Scientist: The target is ribosome-binding factor A: MNDSRRQNKVAEAIAHQAGEFLVRYVRGGGALITVTHADIAPDLKQVTIFVSVLPKTLEEKTLKALKRLRTDFHDYLKAKTVLRNVPTVDFAIDLGEHNRQRIDELTRKDITRGDSYTRKP

The starting nanobody, numbered sequentially along its chain, is: QVQLVESGGGLVQAGGSLRLSCAASGRSLSRVNVAWFRQAPGKEREFVAAVNILDTTTYADSVKGRFTISRDNAKNTVFLQMNSLKPEDTAVYYCAATSLSRPVTSPESYDYWGQGTQVTVSS

Co-folded model of the target and the binder:
Amino acid sequence: MNDSRRQNKVAEAIAHQAGEFLVRYVRGGGALITVTHADIAPDLKQVTIFVSVLPKTLEEKTLKALKRLRTDFHDYLKAKTVLRNVPTVDFAIDLGEHNRQRIDELTRKDITRGDSYTRKP
Amino acid sequence: QVQLVESGGGLVQAGGSLRLSCAASGRSLSRVNVAWFRQAPGKEREFVAAVNILDTTTYADSVKGRFTISRDNAKNTVFLQMNSLKPEDTAVYYCAATSLSRPVTSPESYDYWGQGTQVTVSS
Repeated sequence: MNDSRRQNKVAEAIAHQAGEFLVRYVRGGGALITVTHADIAPDLKQVTIFVSVLPKTLEEKTLKALKRLRTDFHDYLKAKTVLRNVPTVDFAIDLGEHNRQRIDELTRKDITRGDSYTRKP
Repeated sequence: QVQLVESGGGLVQAGGSLRLSCAASGRSLSRVNVAWFRQAPGKEREFVAAVNILDTTTYADSVKGRFTISRDNAKNTVFLQMNSLKPEDTAVYYCAATSLSRPVTSPESYDYWGQGTQVTVSS
């Protein structure tokens, strides 16, 4: 039986470690990369790390680089945490103007309007 | 561990071009920061160019516009294209790498080094 409180605590711990990992291994080079949150599967076997990237023109390049580092971050978690089973890691772009309310299918096709929480890079 | 092997050095006339290669084994260069340094006889090791894991490049002022660093992940190789070569470019060129985010132009930032390849530019 999964405890949603345990899921949230594990996700927060992993997001914190992702922030430290990026400072140590990725910081510098023209992009500001911020970890915004992590979503962990209910069975705790998979986690997605969401990041925002400025400027926006570097998003694709940055995500591609982070995906090359998935194994490195998994090993980092294994070394830095006491988790018995470190989840499989992936990275995704936080669609920042939408994530204040959550990422859902309702907003993806309506994002062309521009709105009060949209940030310019 | 990472082993780095430079190649492509040689003798070239001023105004000519060379392309240096840094091939890696043991680890993918797409997951590390890579730089070229050079050292002329009797001089300190000097930063030339770098590319990080985000493909952001940095160049020493003395080579900007003449040299281009690039990475080919399929070949696990970093290249330094050197155009418009001058006699003052004569040096041993070293490839260096680190997985850590450290100051780009400092030799102390890099954990792994190749053996070097000689570039000689004659006038």

All structures and binding outcomes here are computed predictions, not measurements.

Does editing binder Arg31 to Asp, in CDR1, leave binding unchanged?

Colleague: No, predicted binding goes down. The edit reverses a charge, but neither design can be placed reliably on the target, so contacts cannot explain the drop. The starting design remains the current lead.

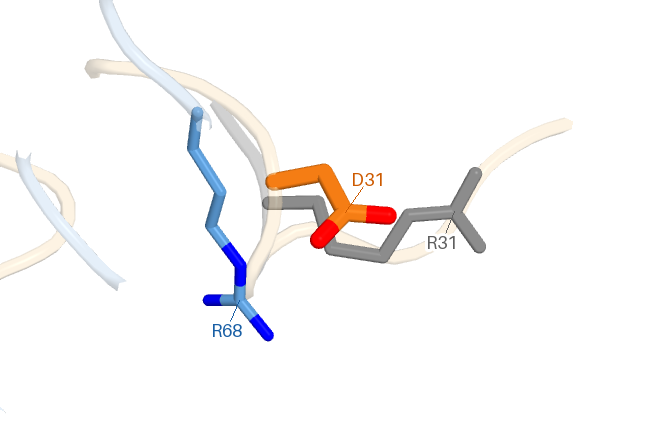
Arg31 to Asp near target Arg68, with the old binder laid onto the new pose, the old side chain gray, the new one orange and the target blue. These views use one predicted model apiece and draw its polar contacts as dashes; some don't hold up in repeat predictions, and the text doesn't count them.

Scientist: Is the Ser30 to Asp variant, also in CDR1, predicted to strengthen or weaken binding?

Colleague: It is predicted to strengthen it. The binder now takes a well-defined position, with Asp30 resting against target Arg68 and forming a salt bridge and a backbone hydrogen bond. Pairing opposite charges probably helps anchor the loop. Asp30 is carried forward.

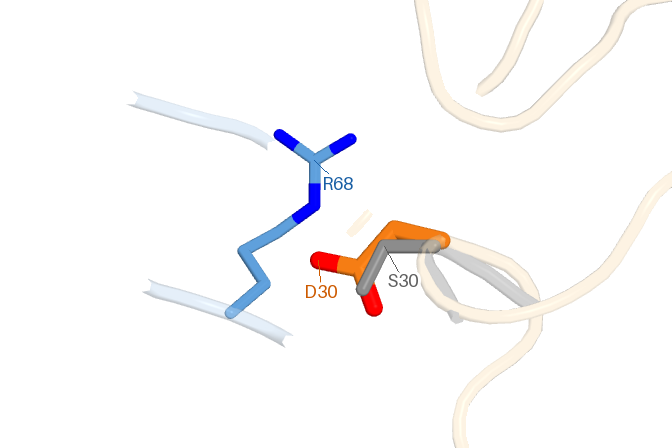
Ser30 to Asp, with target Arg68.

Scientist: Can you tell me whether Leu100 to Phe, in CDR3, improves affinity?

Colleague: No, predicted affinity drops. Leu100 lies against target Arg24 and Tyr25, whereas the Phe variant has no dependable placement. The larger, stiffer ring may fit poorly in the loop as it stands, and the current lead keeps Leu.

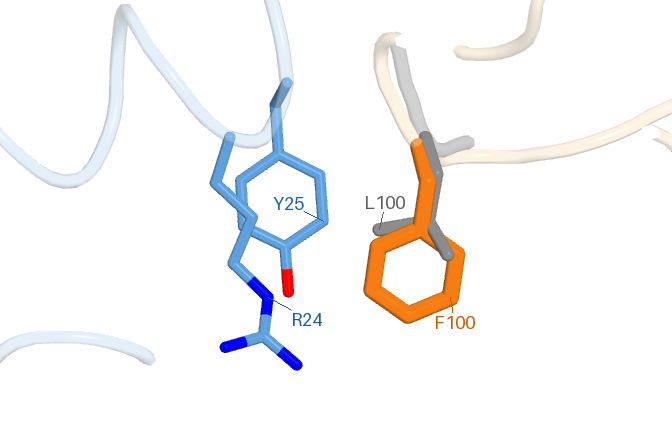
Leu100 to Phe, with target Arg24 and Tyr25.

Scientist: Take Ile53 to Leu and Asp55 to Glu in CDR2, with Ser99 to Asp and Leu100 to Tyr in CDR3. Is that favourable or unfavourable?

Colleague: Unfavourable in the prediction, so none is kept. In the current lead, Ile53 touches target Val26 and makes a backbone hydrogen bond to target Arg68, while Asp55 meets target Lys61. Ser99 and Leu100 both lean on target Tyr25. The variant's position is uncertain, and no single edit can be blamed.

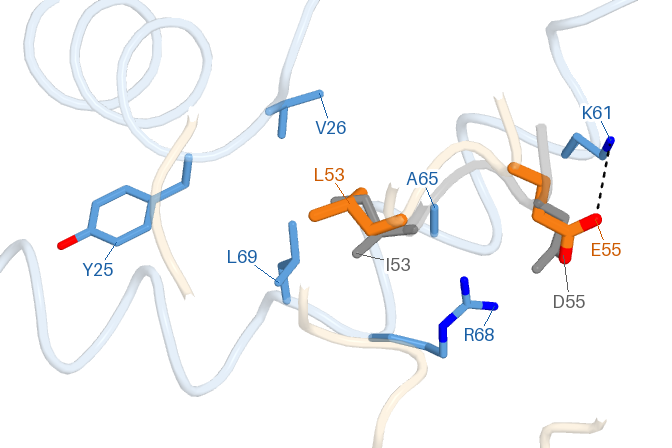
Ile53 to Leu and Asp55 to Glu, with target Tyr25, Val26, Lys61 and Arg68.

Scientist: What is the expected outcome of Thr56 to Leu, in CDR2, relative to the current lead?

Colleague: Binding is likely improved. Thr56 hydrogen-bonds to the backbone of target Gly29; Leu instead nestles against target Leu58. This hydrophobic contact may outweigh that bond and two other losses: the salt bridge from binder Arg27 to target Asp72, and the backbone hydrogen bond from binder Leu54 to target Lys61. Leu56 joins the current lead.

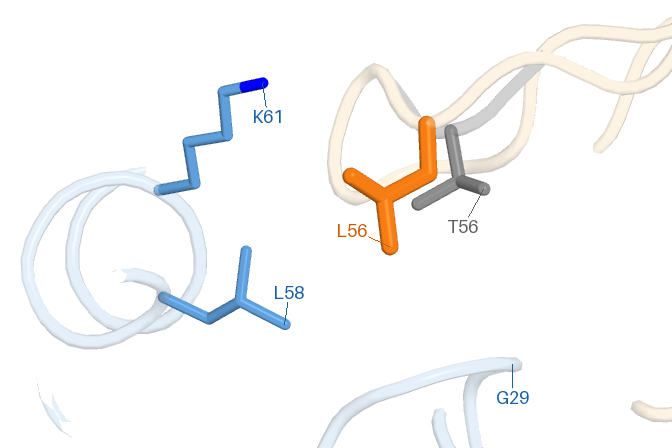
Thr56 to Leu, with target Gly29, Leu58 and Lys61.

Scientist: Does Arg31 to Asn leave binding unchanged?

Colleague: No, modelled binding goes down. Arg31 stretches along target Arg68, Leu69 and Asp72, forming a salt bridge with the last. The shorter, neutral Asn keeps only the Leu69 contact. Binder Ser101 gains a contact with target Arg27, but that apparently cannot make up for the lost reach and charge. Arg31 stays.

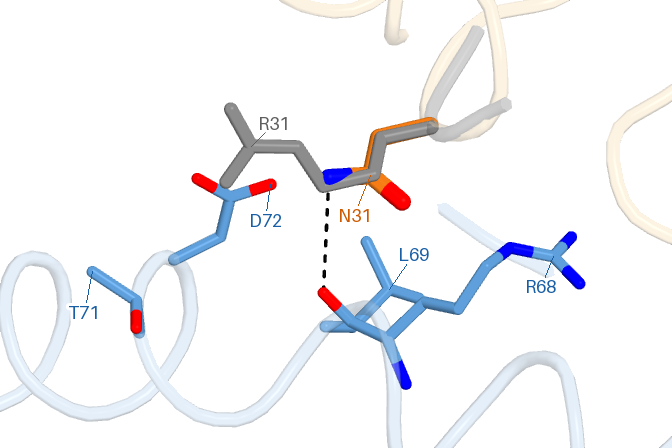
Arg31 to Asn, with target Arg68, Leu69, Thr71 and Asp72.

Scientist: Is the Arg102 to Gly variant, in CDR3, predicted to strengthen or weaken binding?

Colleague: It is predicted to weaken it greatly, and is set aside. Arg102 has no consistent partner on the target, yet the variant loses its defined placement, so contacts do not explain this. Glycine's flexibility might unsettle the loop in this particular sequence.

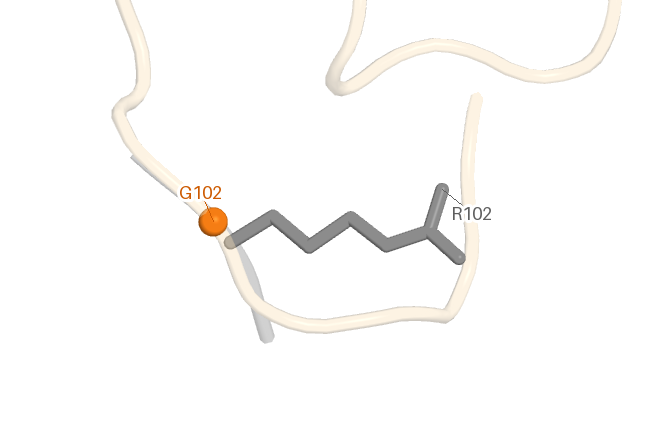
Arg102 to Gly, with the variant laid onto the earlier design's pose and no target residue close enough to draw.

Scientist: Does affinity improve with Asp30 to His, Arg31 to Lys, Leu54 to Ala and Ser101 to Glu, spanning all three CDRs?

Colleague: No, predicted affinity drops sharply, and the current lead stands. Asp30 and Arg31 supply salt bridges to target Arg68 and Asp72, and binder Leu54 touches target Thr62. Binder Ser101 hydrogen-bonds to the backbone of target Arg24 and Arg27. The variant has no trustworthy bound arrangement; altered charge pairing, lost packing or crowding could each contribute.

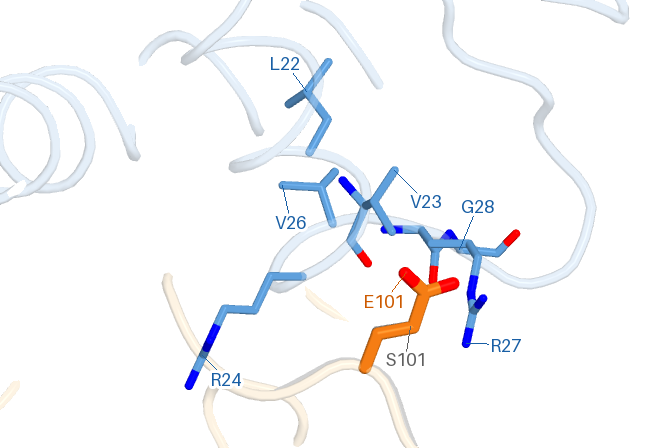
Ser101 to Glu, laid onto the earlier design's pose, with target Val23, Arg24, Val26 and Arg27.

Scientist: State whether Arg31 to Gln, Ile53 to His, Leu54 to Pro and Ser101 to Ala are together favourable or unfavourable.

Colleague: Strongly unfavourable, as computed, and all are dropped. The variant gives up the charge that pairs with target Asp72, replaces the aliphatic side chains against target Val26 and Thr62, and removes the hydroxyl that bonds to target Arg27's backbone. No reliable complex emerges, and these effects cannot be separated.

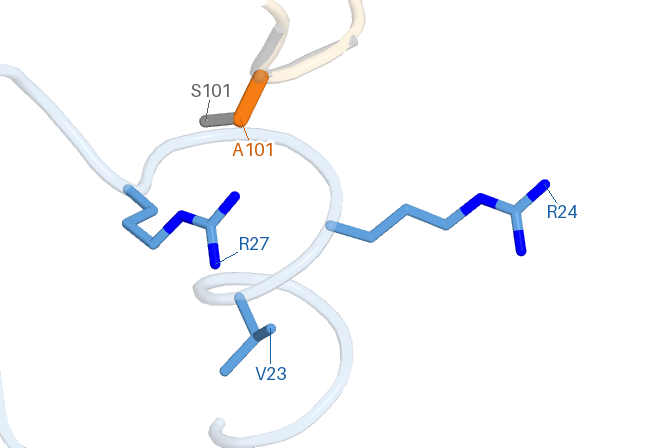
Ser101 to Ala, laid onto the earlier design's pose, with target Val23, Arg24 and Arg27.

Scientist: What is expected of Ile53 to Phe with Ser101 to Glu, relative to the current lead?

Colleague: Binding is likely much impaired. A bulky ring replaces the Ile beside target Val26, and a longer, charged side chain replaces the Ser that sits against the target backbone. Either could crowd the interface, though the variant's placement is too uncertain to say which. Neither is retained.

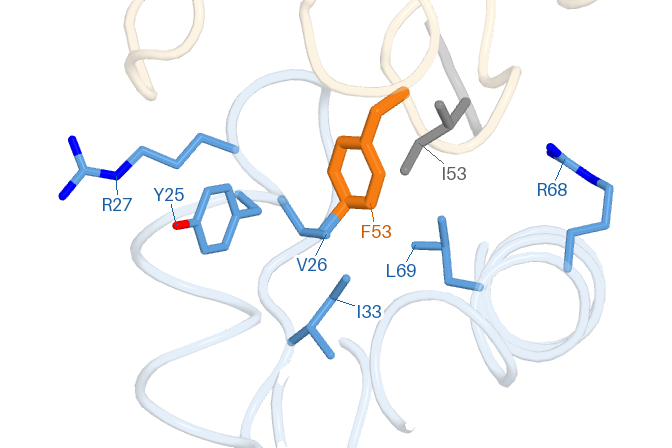
Ile53 to Phe, with target Tyr25, Val26, Arg68 and Leu69.

Scientist: Do Asp30 to Ser, Arg31 to Leu, Leu56 to Thr and Thr98 to Leu leave binding unchanged?

Colleague: No, predicted binding falls a long way. This undoes both earlier gains, at target Arg68 and Leu58, and removes the charge Arg31 offers target Asp72. Thr98, in CDR3, has no lasting contact to lose. The combined losses plausibly explain why the variant finds no clear position, and the current lead holds.

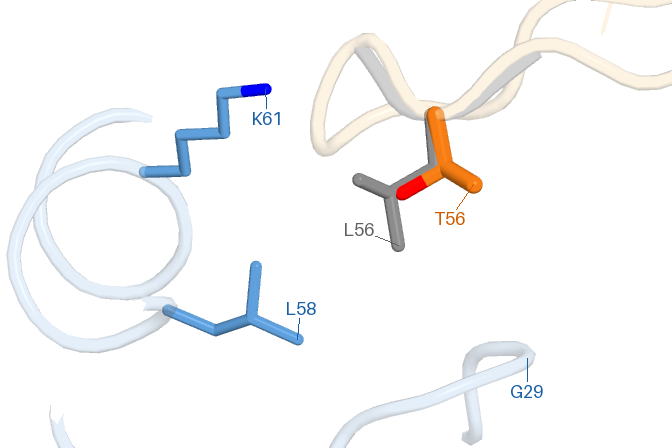
Leu56 to Thr, laid onto the earlier design's pose, with target Gly29, Leu58 and Lys61.

Scientist: Is Ser99 to Pro with Arg102 to Gly predicted to strengthen or weaken binding?

Colleague: It is predicted to weaken it severely, so the pair is not kept. Ser99 only grazes target Arg24 and Tyr25, and little direct contact is at stake, yet the complex becomes ill-defined. Gly102 alone also causes a large drop, so this says little about proline.

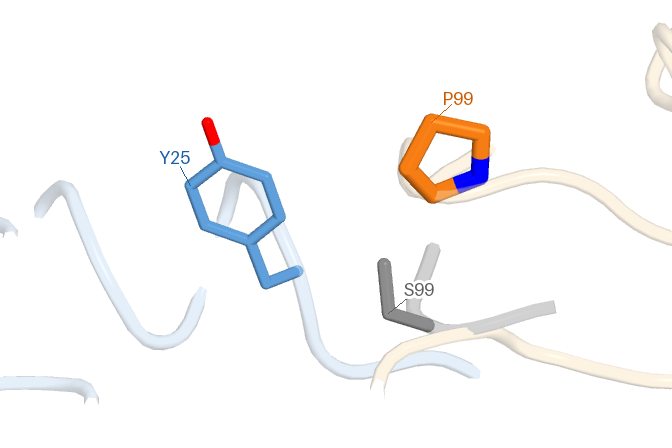
Ser99 to Pro, with target Tyr25.

Scientist: Can you tell me whether Val32 to Met, in CDR1, with Arg102 to Gly improves affinity?

Colleague: Yes, predicted affinity improves, and both edits enter the current lead. Neither Val32 nor Met32 holds a target contact, and Gly102 only brushes target Arg27. Elsewhere, binder Arg27 regains its salt bridge with target Asp72, and binder Ser101 trades its hydrogen bond to target Arg27's backbone for bonds to the backbone of target Val23 and Arg24. Since Gly102 alone does badly, Met32 seems to change its effect, perhaps through packing within the binder.

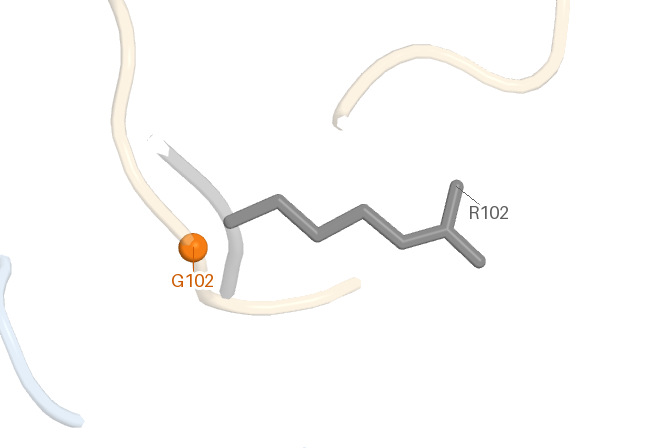
Arg102 to Gly, with no target residue close enough to draw.

Scientist: Is the combination of Asp30 to Ser, Leu56 to Thr, Ser99 to Asp and Leu100 to Ile favourable or unfavourable?

Colleague: The prediction is very unfavourable, leaving the current lead in place. The acid facing target Arg68 and the leucine against target Leu58 are gone again. The CDR3 edits also add charge and alter branching where the binder meets target Tyr25. The variant cannot be positioned with confidence, and each edit's share is unknown.

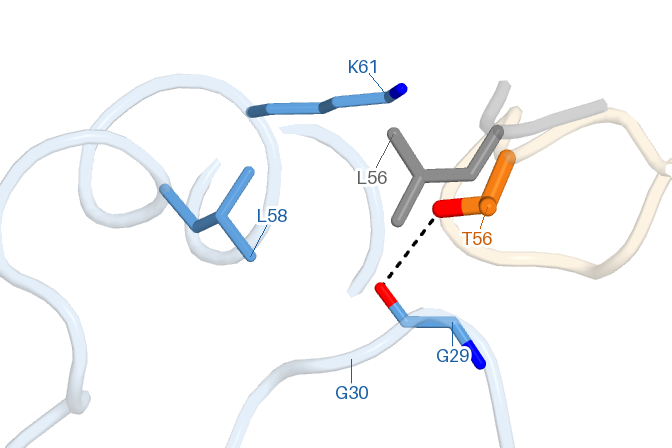
Leu56 to Thr, with target Gly29, Gly30, Leu58 and Lys61.

Scientist: Report the expected outcome of Ser99 to Pro, Leu100 to Phe and Val104 to Leu, all in CDR3.

Colleague: Binding is likely improved over the current lead, and all three carry forward. Like their predecessors, Pro99 lies against target Tyr25 and Phe100 against target Arg24 and Tyr25, while Leu104 has no persistent contact. Binder Ile53 shifts from target Val26 to Leu69, and binder Asp30 loses its salt bridge with target Arg68.

These contacts do not clearly explain the gain. Proline may stiffen the loop in a shape that suits the ring, but no edit is isolated here. Phe100 alone is unfavourable in an earlier lead, so its value appears to depend on its surroundings.

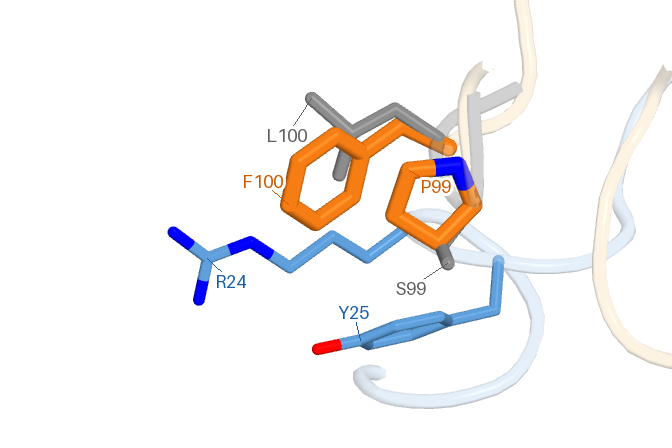
Leu100 to Phe and Ser99 to Pro, with target Arg24 and Tyr25.

Scientist: Does Ser101 to Lys leave binding unchanged?

Colleague: No, computed binding goes down steeply. Ser101 hydrogen-bonds to the backbone of target Val23 and Arg24, pairs its own backbone with that of Arg24, and touches target Arg27. With Lys, the binder has no settled position. A long, positive side chain probably cannot fit where the small hydroxyl does, and the target arginines may repel it. Ser101 stays.

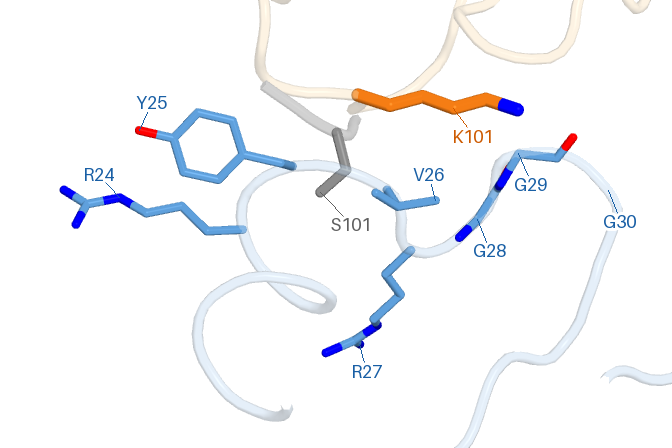
Ser101 to Lys, laid onto the earlier design's pose, with target Arg24 through Gly30.

Scientist: Is the variant with Leu29 to Val, Asp55 to Glu, Ser106 to Arg and Tyr110 to Leu predicted to strengthen or weaken binding?

Colleague: It is predicted to strengthen it, and becomes the current lead. Asp55 only skims target Lys61 and Arg68, whereas Glu, one carbon longer, forms a salt bridge with Arg68. Binder positions 29 in CDR1 and 106 and 110 in CDR3 have no regular contact before or after.

Binder Leu54 gains contact with target Gly29, while framework Arg71 comes near the like charge of target Arg68. Binder Arg31, Leu56 and Pro99 lose packing against target Asp72, Lys61 and Tyr25, respectively. The new bridge may help, but the gain belongs to the four edits together.

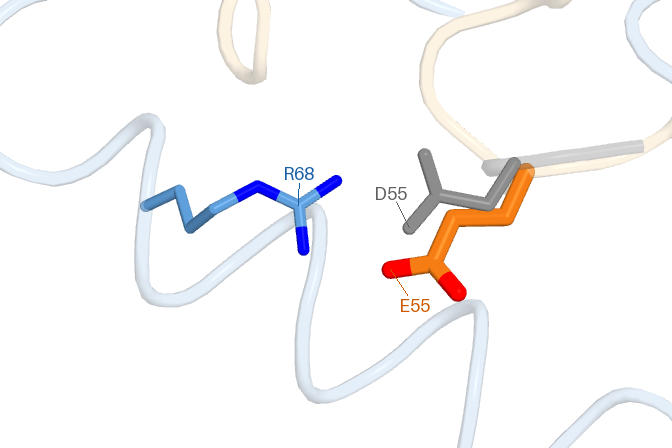
Asp55 to Glu, with target Arg68.

Scientist: Which design is best overall?

Colleague: That last variant, with a confidently modelled interface and far better predicted binding than the start: QVQLVESGGGLVQAGGSLRLSCAASGRSVDRMNVAWFRQAPGKEREFVAAVNILELTTYADSVKGRFTISRDNAKNTVFLQMNSLKPEDTAVYYCAATPFSGPLTRPESLDYWGQGTQVTVSS

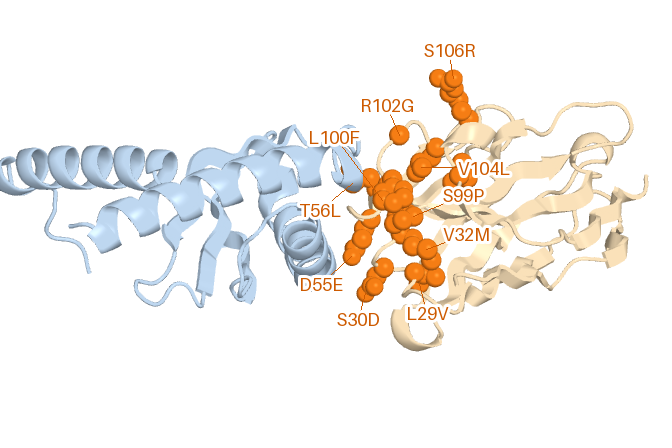
The whole final complex, with the target pale blue, the binder pale orange and side chains that differ from the start as orange spheres.

Scientist: What does this target want from a binder?

Colleague: The predictions favour complementary charges along the target helix bearing Arg68 and Asp72. Binder Arg27 and Arg31 pair with Asp72, and binder Glu55 with Arg68, where binder Asp30 keeps packing and a backbone hydrogen bond. In CDR2 they favour aliphatic side chains: Ile53 against target Leu69, Leu54 against target Gly29 and Thr62, and Leu56 against target Leu58. Binder Asn52 adds a hydrogen bond to target Gly29's backbone.

In CDR3 they favour a hydrophobic residue at 100, against target Arg24 and Tyr25, and a small hydrogen-bonding Ser at 101. Phe100 and Gly102 appear in improved designs only in company, the former with Pro99 and Leu104, the latter with Met32. The predictions argue against removing the charge of binder Arg31, placing a long, charged side chain at 101, or giving up Asp30 and Leu56 together.